# Designing a minibinder for a Corynebacterium cardiolipin synthase N-terminal domain-containing protein

The helices of this target, a cardiolipin synthase N-terminal domain-containing protein from Corynebacterium, mix leucine, valine and tryptophan with many lysines. A binder has to cover the greasy side chains while leaving nearby charges paired or exposed to water.

Target sequence: MSAKKIDVKDSLSAKLAEWKSFSPAGKATVIAAVVAELAAKGGVWADLAKRPADKVRGPKWLWAVLSLVNGFGPGAYFMLGRKK

Starting binder, 68 residues with three helices: SSPYEMANNITADVINLLIYAKDPVEEFQEVIDEVQEKADQGDEDAKEFLFILKLYRPAVKIPVAFMQ

The predicted pose of the binder on its target:
């Protein structure tokens, strides 16, 4: 829906204002958190790219998106998403 | 909000972009271009935030590749 698309773009752009409100230590913490989470997600995406689809529970695209859920997604893929 | 909340909220926006946008890669690039313009005008916070947005490019591009 057009309204949700506009809202997401505006939400990301508005986060610049929130970014400006952080202290240097707060900004460093944001960057560290982003890097750590993206590194974990990268592990999932690399495994999805290598693994045969019949060795993955459910469609690969679902795990690729679910891995974005912080704290849950990467762990869930390795515990639940792979077939041995 | 806290730094962890901000990081999580950016990720949530990316998830929403992937679910709802017709072309998530193009729309994410439009956000980058908007922030880039501010950075080019001398906004140092925009330069820093642009770095973060560019870190998220794989988080948009890679899931889109699996959706195809």
């Amino acid at each position: 829906m057009s309204a949700k698309k506009i809202d997401v773009k505006d939400s990301l752009s508005a986060k610049l204002a929130e970014w400006k409100s952080f202290s240097p230590a707060g900004k460093a913490t944001v960057i560290a958190a982003v890097v750590a989470e993206l590194a974990a997600k990268g592990g999932v995406w690399a495994d999805l790219a290598k693994r045969p689809a019949d060795k993955v529970r459910g469609p690969k695209w679902l795990w690729a998106v679910l891995s974005l859920v912080n704290g849950f997604g990467p762990g869930a893929y390795f515990m639940l998403g792979r077939k041995k | 909000s806290s730094p962890y909340e901000m990081a999580n909220n950016i990720t949530a926006d990316v998830i929403n972009l992937l679910i709802y946008a017709k072309d998530p890669v193009e729309e994410f690039q439009e956000v980058i271009d908007e922030v880039q313009e501010k950075a080019d005008q001398g906004d140092e916070d925009a330069k820093e935030f642009l770095f973060i947005l560019k870190l998220y490019r794989p988080a948009v591009k890679i899931p889109v590749a699996f959706m195809q």

Every structure and outcome here comes from computational prediction of the interface, not from measurement. Target residues are always called such, and all others belong to the binder. Each mutant is built on, and compared with, the best design so far.

## The binder's N-terminus and the surface around target W19

S2W+E27A scores about level with the starting design and is not kept. Tryptophan, like serine, only grazes target F22, while position 27 in helix 2 trades contact with target K5 for target K9.

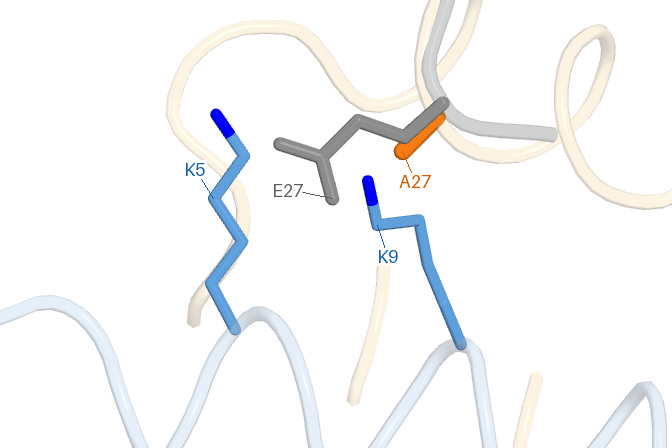
E27A beside target K5 and K9, with the old side chain gray, the new one orange and target residues blue. The close-ups each come from a single predicted structure, whose polar contacts are dashed; the text counts only contacts that most of the models share.

M6K+E48D+I62L is predicted to bind far worse. In helix 1, M6 lies against target K15, E18, W19, F22 and V30; lysine forms a salt bridge with target E18 but gives up much of that patch. In helix 3, the shorter D48 loses a hydrogen bond to target W19 and a salt bridge to target K27, while L62 still meets target W45. The losses at either 6 or 48 could account for the drop.

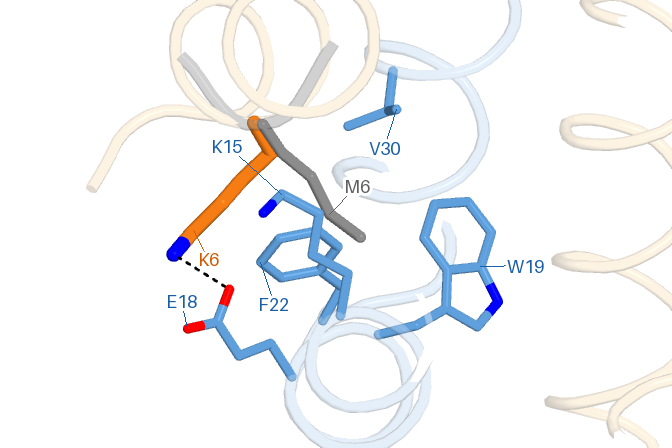
M6K with target K15, E18, W19, F22 and V30.

A7V+F49Y scores above the starting design and becomes the best design so far. Valine reaches target V30 and V34, which alanine hardly met. In helix 3, tyrosine preserves the ring's contacts with target K15, L16 and W19 and adds a hydrogen bond to the backbone of target L12. Both small extensions may contribute.

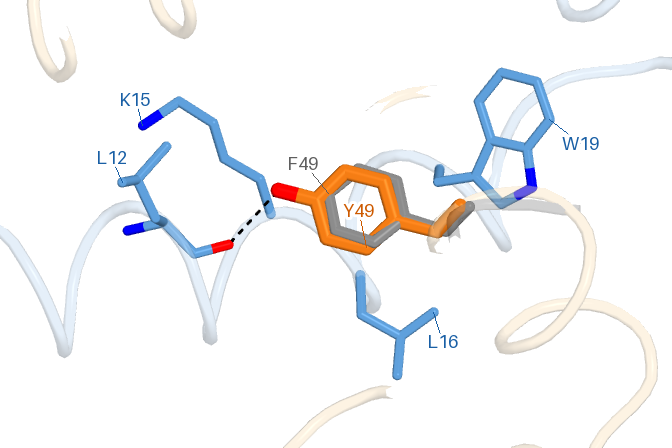
F49Y with target L12, K15, L16 and W19.

## The surface from target W45 to N70 and other helix contacts

I10M+F28T+P63A is predicted to be deleterious. M10 maintains contact with target K15, but T28 lets go of target L12, and A63 loses proline's hold on target W45 and A64. The smaller side chains probably leave nonpolar surface uncovered.

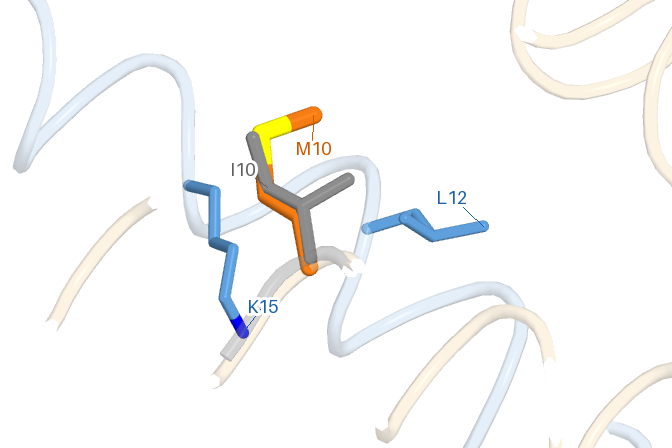
I10M with target L12 and K15.

Y49W+P58N+F66W scores below the best design so far. W49 retains tyrosine's partners, including the backbone hydrogen bond, and W66 meets target L48, A49, K60, W61 and A64 as phenylalanine did. N58 gives up only a glancing contact with target W45. These contacts do not readily explain the decline.

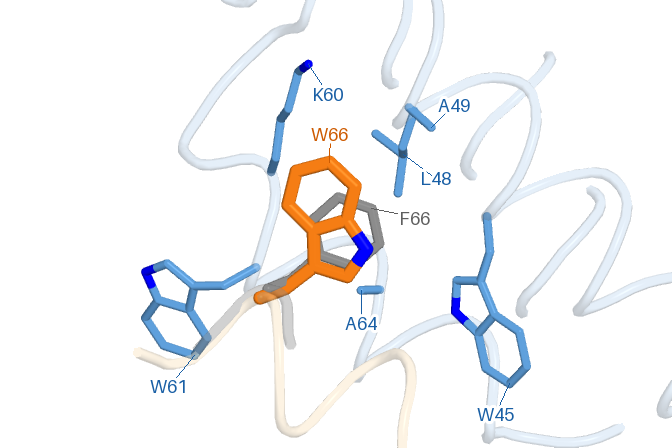
F66W with target W45, L48, A49, K60, W61 and A64.

D43W+F66E is predicted to bind worse. Loop residue 43 forfeits its salt bridge to target K20. E66 pairs with target K60 and still touches target W61, but leaves target L48, A49 and A64. The new ion pair apparently cannot repay the combined losses.

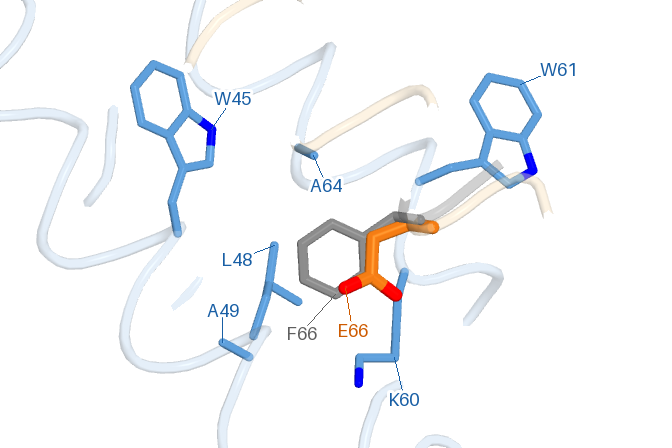
F66E with target W45, L48, A49, K60, W61 and A64.

N8T+N9W+I15Y is predicted to be neutral and is set aside. Along helix 1, T8 loses the hydrogen bond to target N70, W9 settles against target K15, and Y15 extends beyond target L68 to target V65 and V69. The gains and the loss may cancel.

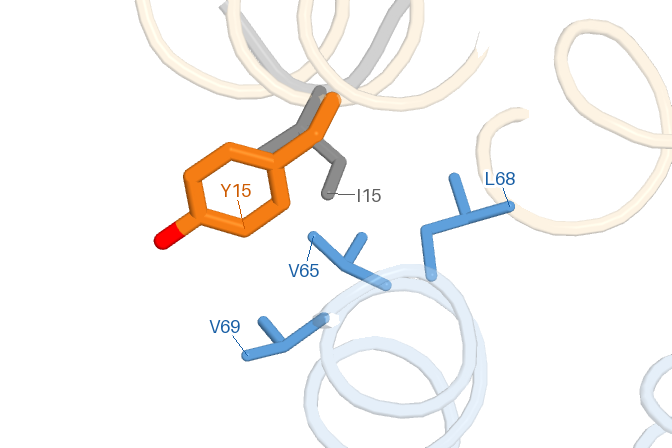
I15Y with target V65, L68 and V69.

L55F+A59G+P63D scores far below the best design so far. F55 adds target L38 to its contact with target V34, but G59 and D63 both lose target W45, and D63 also loses target A64. Glycine may loosen helix 3, and aspartate probably suits this nonpolar patch poorly.

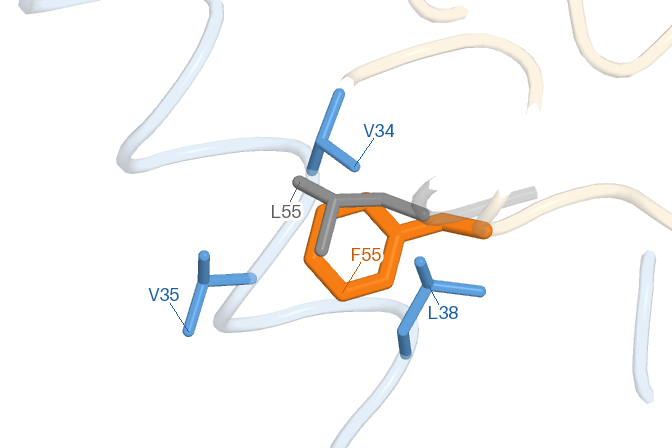
L55F with target V34, V35 and L38.

S1H+P63L+F66K is predicted to be strongly deleterious. H1 rests against target E18 without serine's hydrogen bond, and L63 adds target L68 to proline's partners. K66 only skims target W61, vacating the patch that phenylalanine covered. That looks like the main cost, although it is not isolated here.

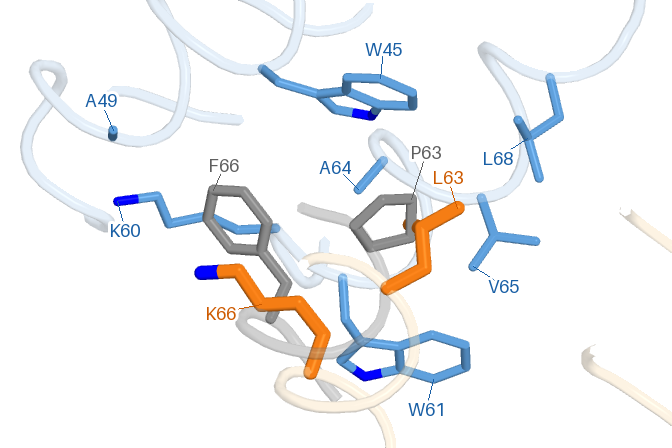
F66K and P63L with target W45, A49, K60, W61, A64, V65 and L68.

K22D+A59Q+P63V is predicted to bind better, and all three mutations are carried forward. V63 keeps target W45 and A64 and adds target V65 and L68, plausibly because its branched side chain fits this nonpolar surface. Q59 stays on target W45, reaches target L38 and hydrogen-bonds to target K41. Loop residue 22 has no consistent partner before or after.

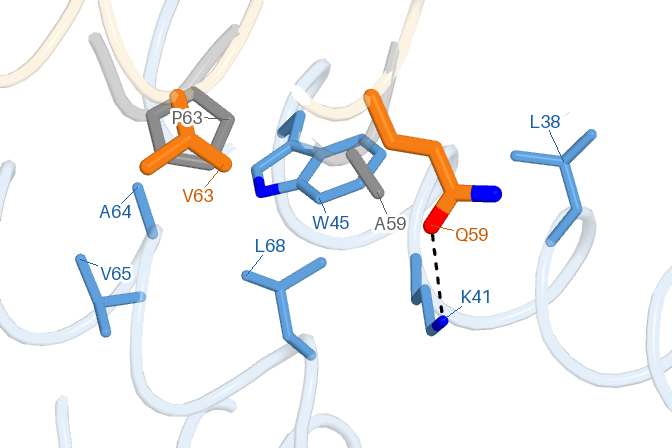
P63V and A59Q with target L38, K41, W45, A64, V65 and L68.

## The target's N-terminal helix and the central nonpolar face

S1H+V7W+D13S scores below this new best design. H1 loses the hydrogen bond to target E18. The bulky W7 keeps target V34 but shifts from target V30 toward target A33, E37 and N70. S13 hydrogen-bonds to target S11 and K15 but cannot reproduce aspartate's salt bridge to that lysine. Weaker polar pairing may outweigh the wider coverage.

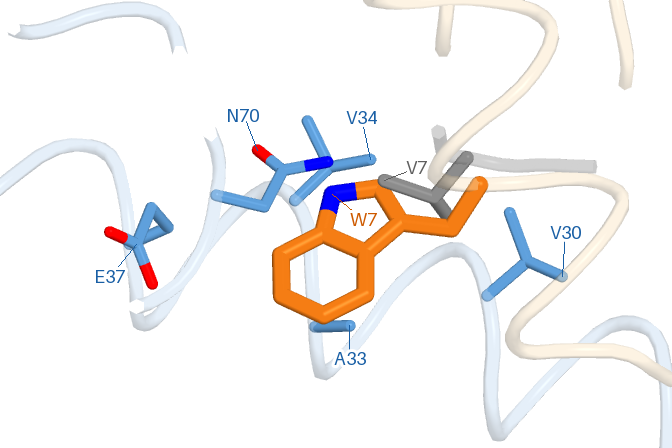
V7W with target V30, A33, V34, E37 and N70.

With Q59A+V63I+F66L, the design is predicted to bind far worse. A59 loses target L38 and K41, and I63 loses target V65 and L68. Of the broad patch under F66, leucine retains only target L48, suggesting that hydrophobicity alone cannot replace the ring.

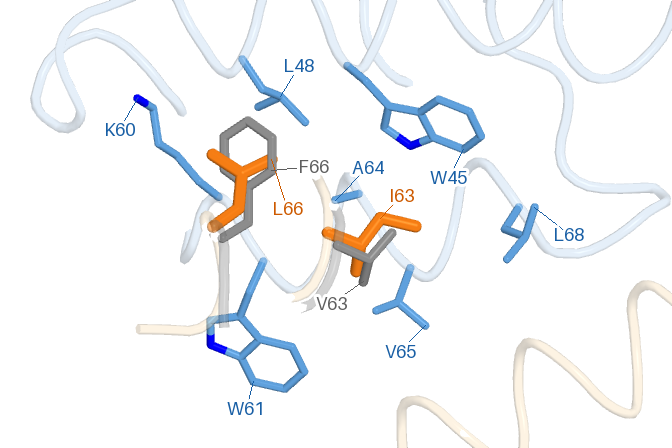
F66L and V63I with target W45, L48, K60, W61, A64, V65 and L68.

E27D+Y49F+M67R is predicted to be deleterious. The salt bridge from position 27 moves from target K5 to target K9, and R67 meets target W61 as methionine did. F49 keeps the ring contacts but loses the hydrogen bond to the backbone of target L12, which supports a role for the hydroxyl without proving it.

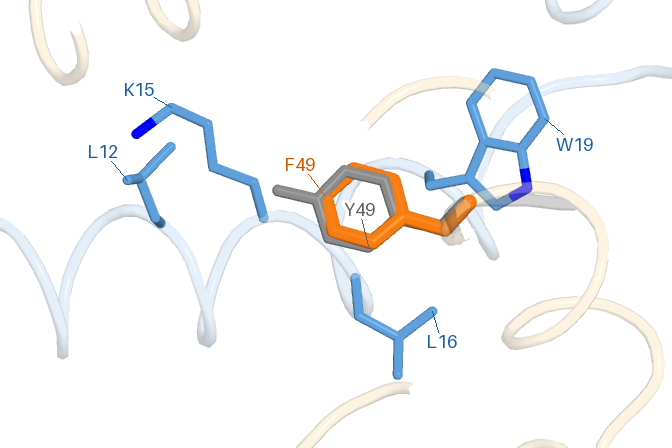
Y49F with target L12, K15, L16 and W19.

I15L+V31H scores below the best design so far. L15 preserves contact with target L68. In helix 2, H31 stays on target L12 but moves from target K9 to target S13, which loses its hydrogen bond with binder E34. The larger histidine may crowd that pairing.

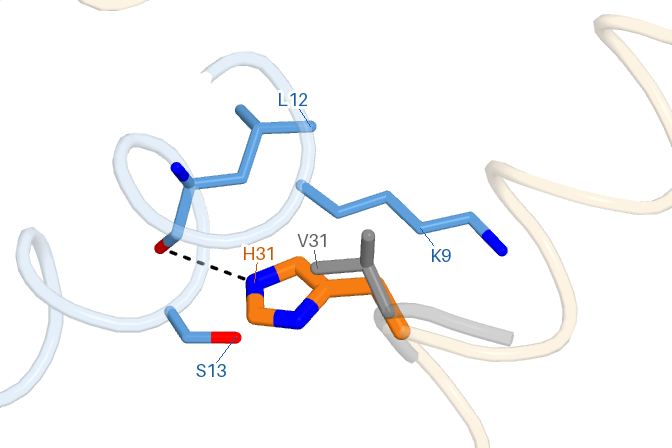
V31H with target K9, L12 and S13.

## The target's N-terminal lysines and the surface around target W45

E27W+Q59L is predicted to bind far worse. W27 lies along target K5 and K9, but the salt bridge to the former is gone. L59 touches target K41, W45 and L68 without glutamine's hydrogen bond, while nearby V63 loses target W45 and A64. Leucine may be disturbing its neighbour's fit.

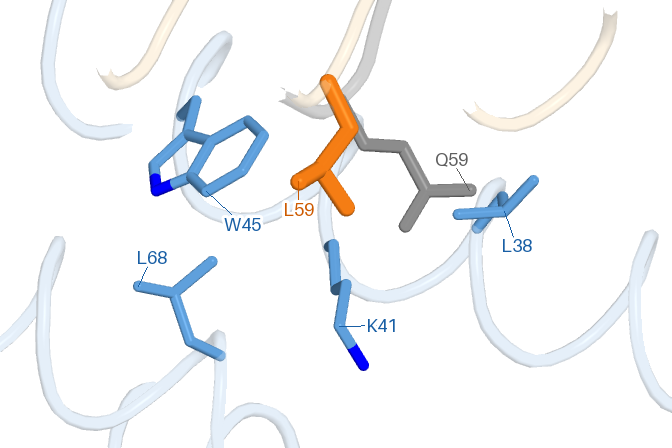
Q59L with target L38, K41, W45 and L68.

I15L+N16D+Q59A is predicted to be beneficial and becomes the best design so far. Where N16 only brushed target V8, D16 sits against it and forms a salt bridge with target K4. L15 covers target V69 as well as target L68. A59 keeps only target W45, so the hydrogen bond to target K41 appears dispensable here. The new ion pair is a plausible source of the gain, though it is not tested alone.

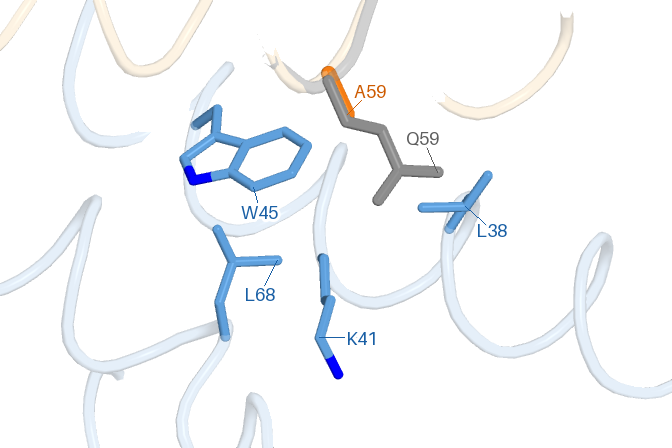
Q59A with target L38, K41, W45 and L68.

E27Q+I62L+V63A scores far below that design. Q27 largely withdraws from target K5 and K9, and L62 remains on target W45. A63 loses valine's contacts with target W45, A64 and V65, again suggesting that alanine is too small here.

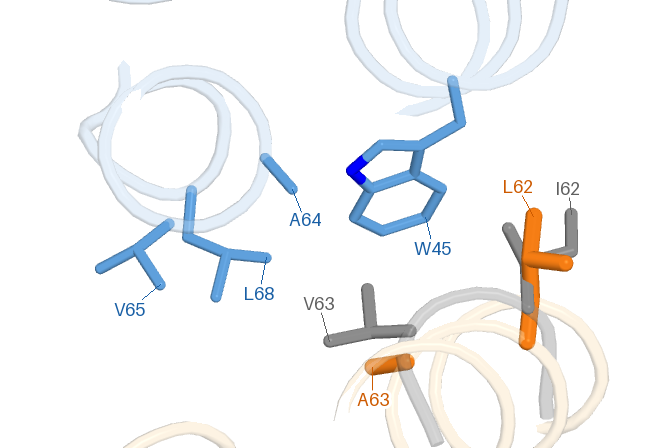
V63A and I62L with target W45, A64, V65 and L68.

## The whole interface

The best design overall carries A7V+I15L+N16D+K22D+F49Y+P63V, with position 59 back at alanine. It scores far above the starting design, and its interface is predicted with confidence.

Final sequence: SSPYEMVNNITADVLDLLIYADDPVEEFQEVIDEVQEKADQGDEDAKEYLFILKLYRPAVKIVVAFMQ

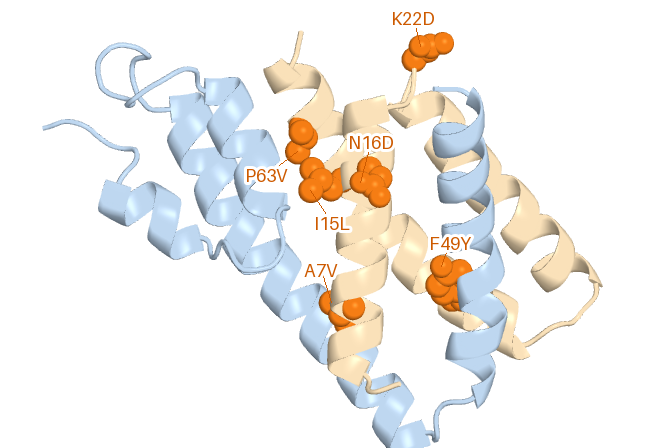
The final complex, with the target pale blue, the binder pale orange and side chains that differ from the start as orange spheres.

Because the mutations come in groups, the preferences of single positions are inferences. On helix 3, the predictions favor phenylalanine at 66, spanning target W45, L48 and W61, and valine at 63 against target W45, A64 and V65. They favor tyrosine at 49, with its ring beside target W19 and a hydrogen bond to the backbone of target L12. Position 59 accepts alanine or glutamine. On helix 1, they favor moderate nonpolar side chains: M6 by target W19 and F22, V7 by target V30 and V34, and L15 by target L68 and V69.

Around this nonpolar face, the preferred design pairs acids with lysines: D13 with target K15, D16 with target K4, D22 with target K5, E30 with target K9, D43 with target K20, and D45 and E48 with target K27.

The predictions disfavor replacing F66, putting alanine or aspartate at 63, placing lysine at 6, and exchanging salt-bridging acids for uncharged residues. Bulk alone is not rewarded either, since no mutant that introduces tryptophan scores above its parent.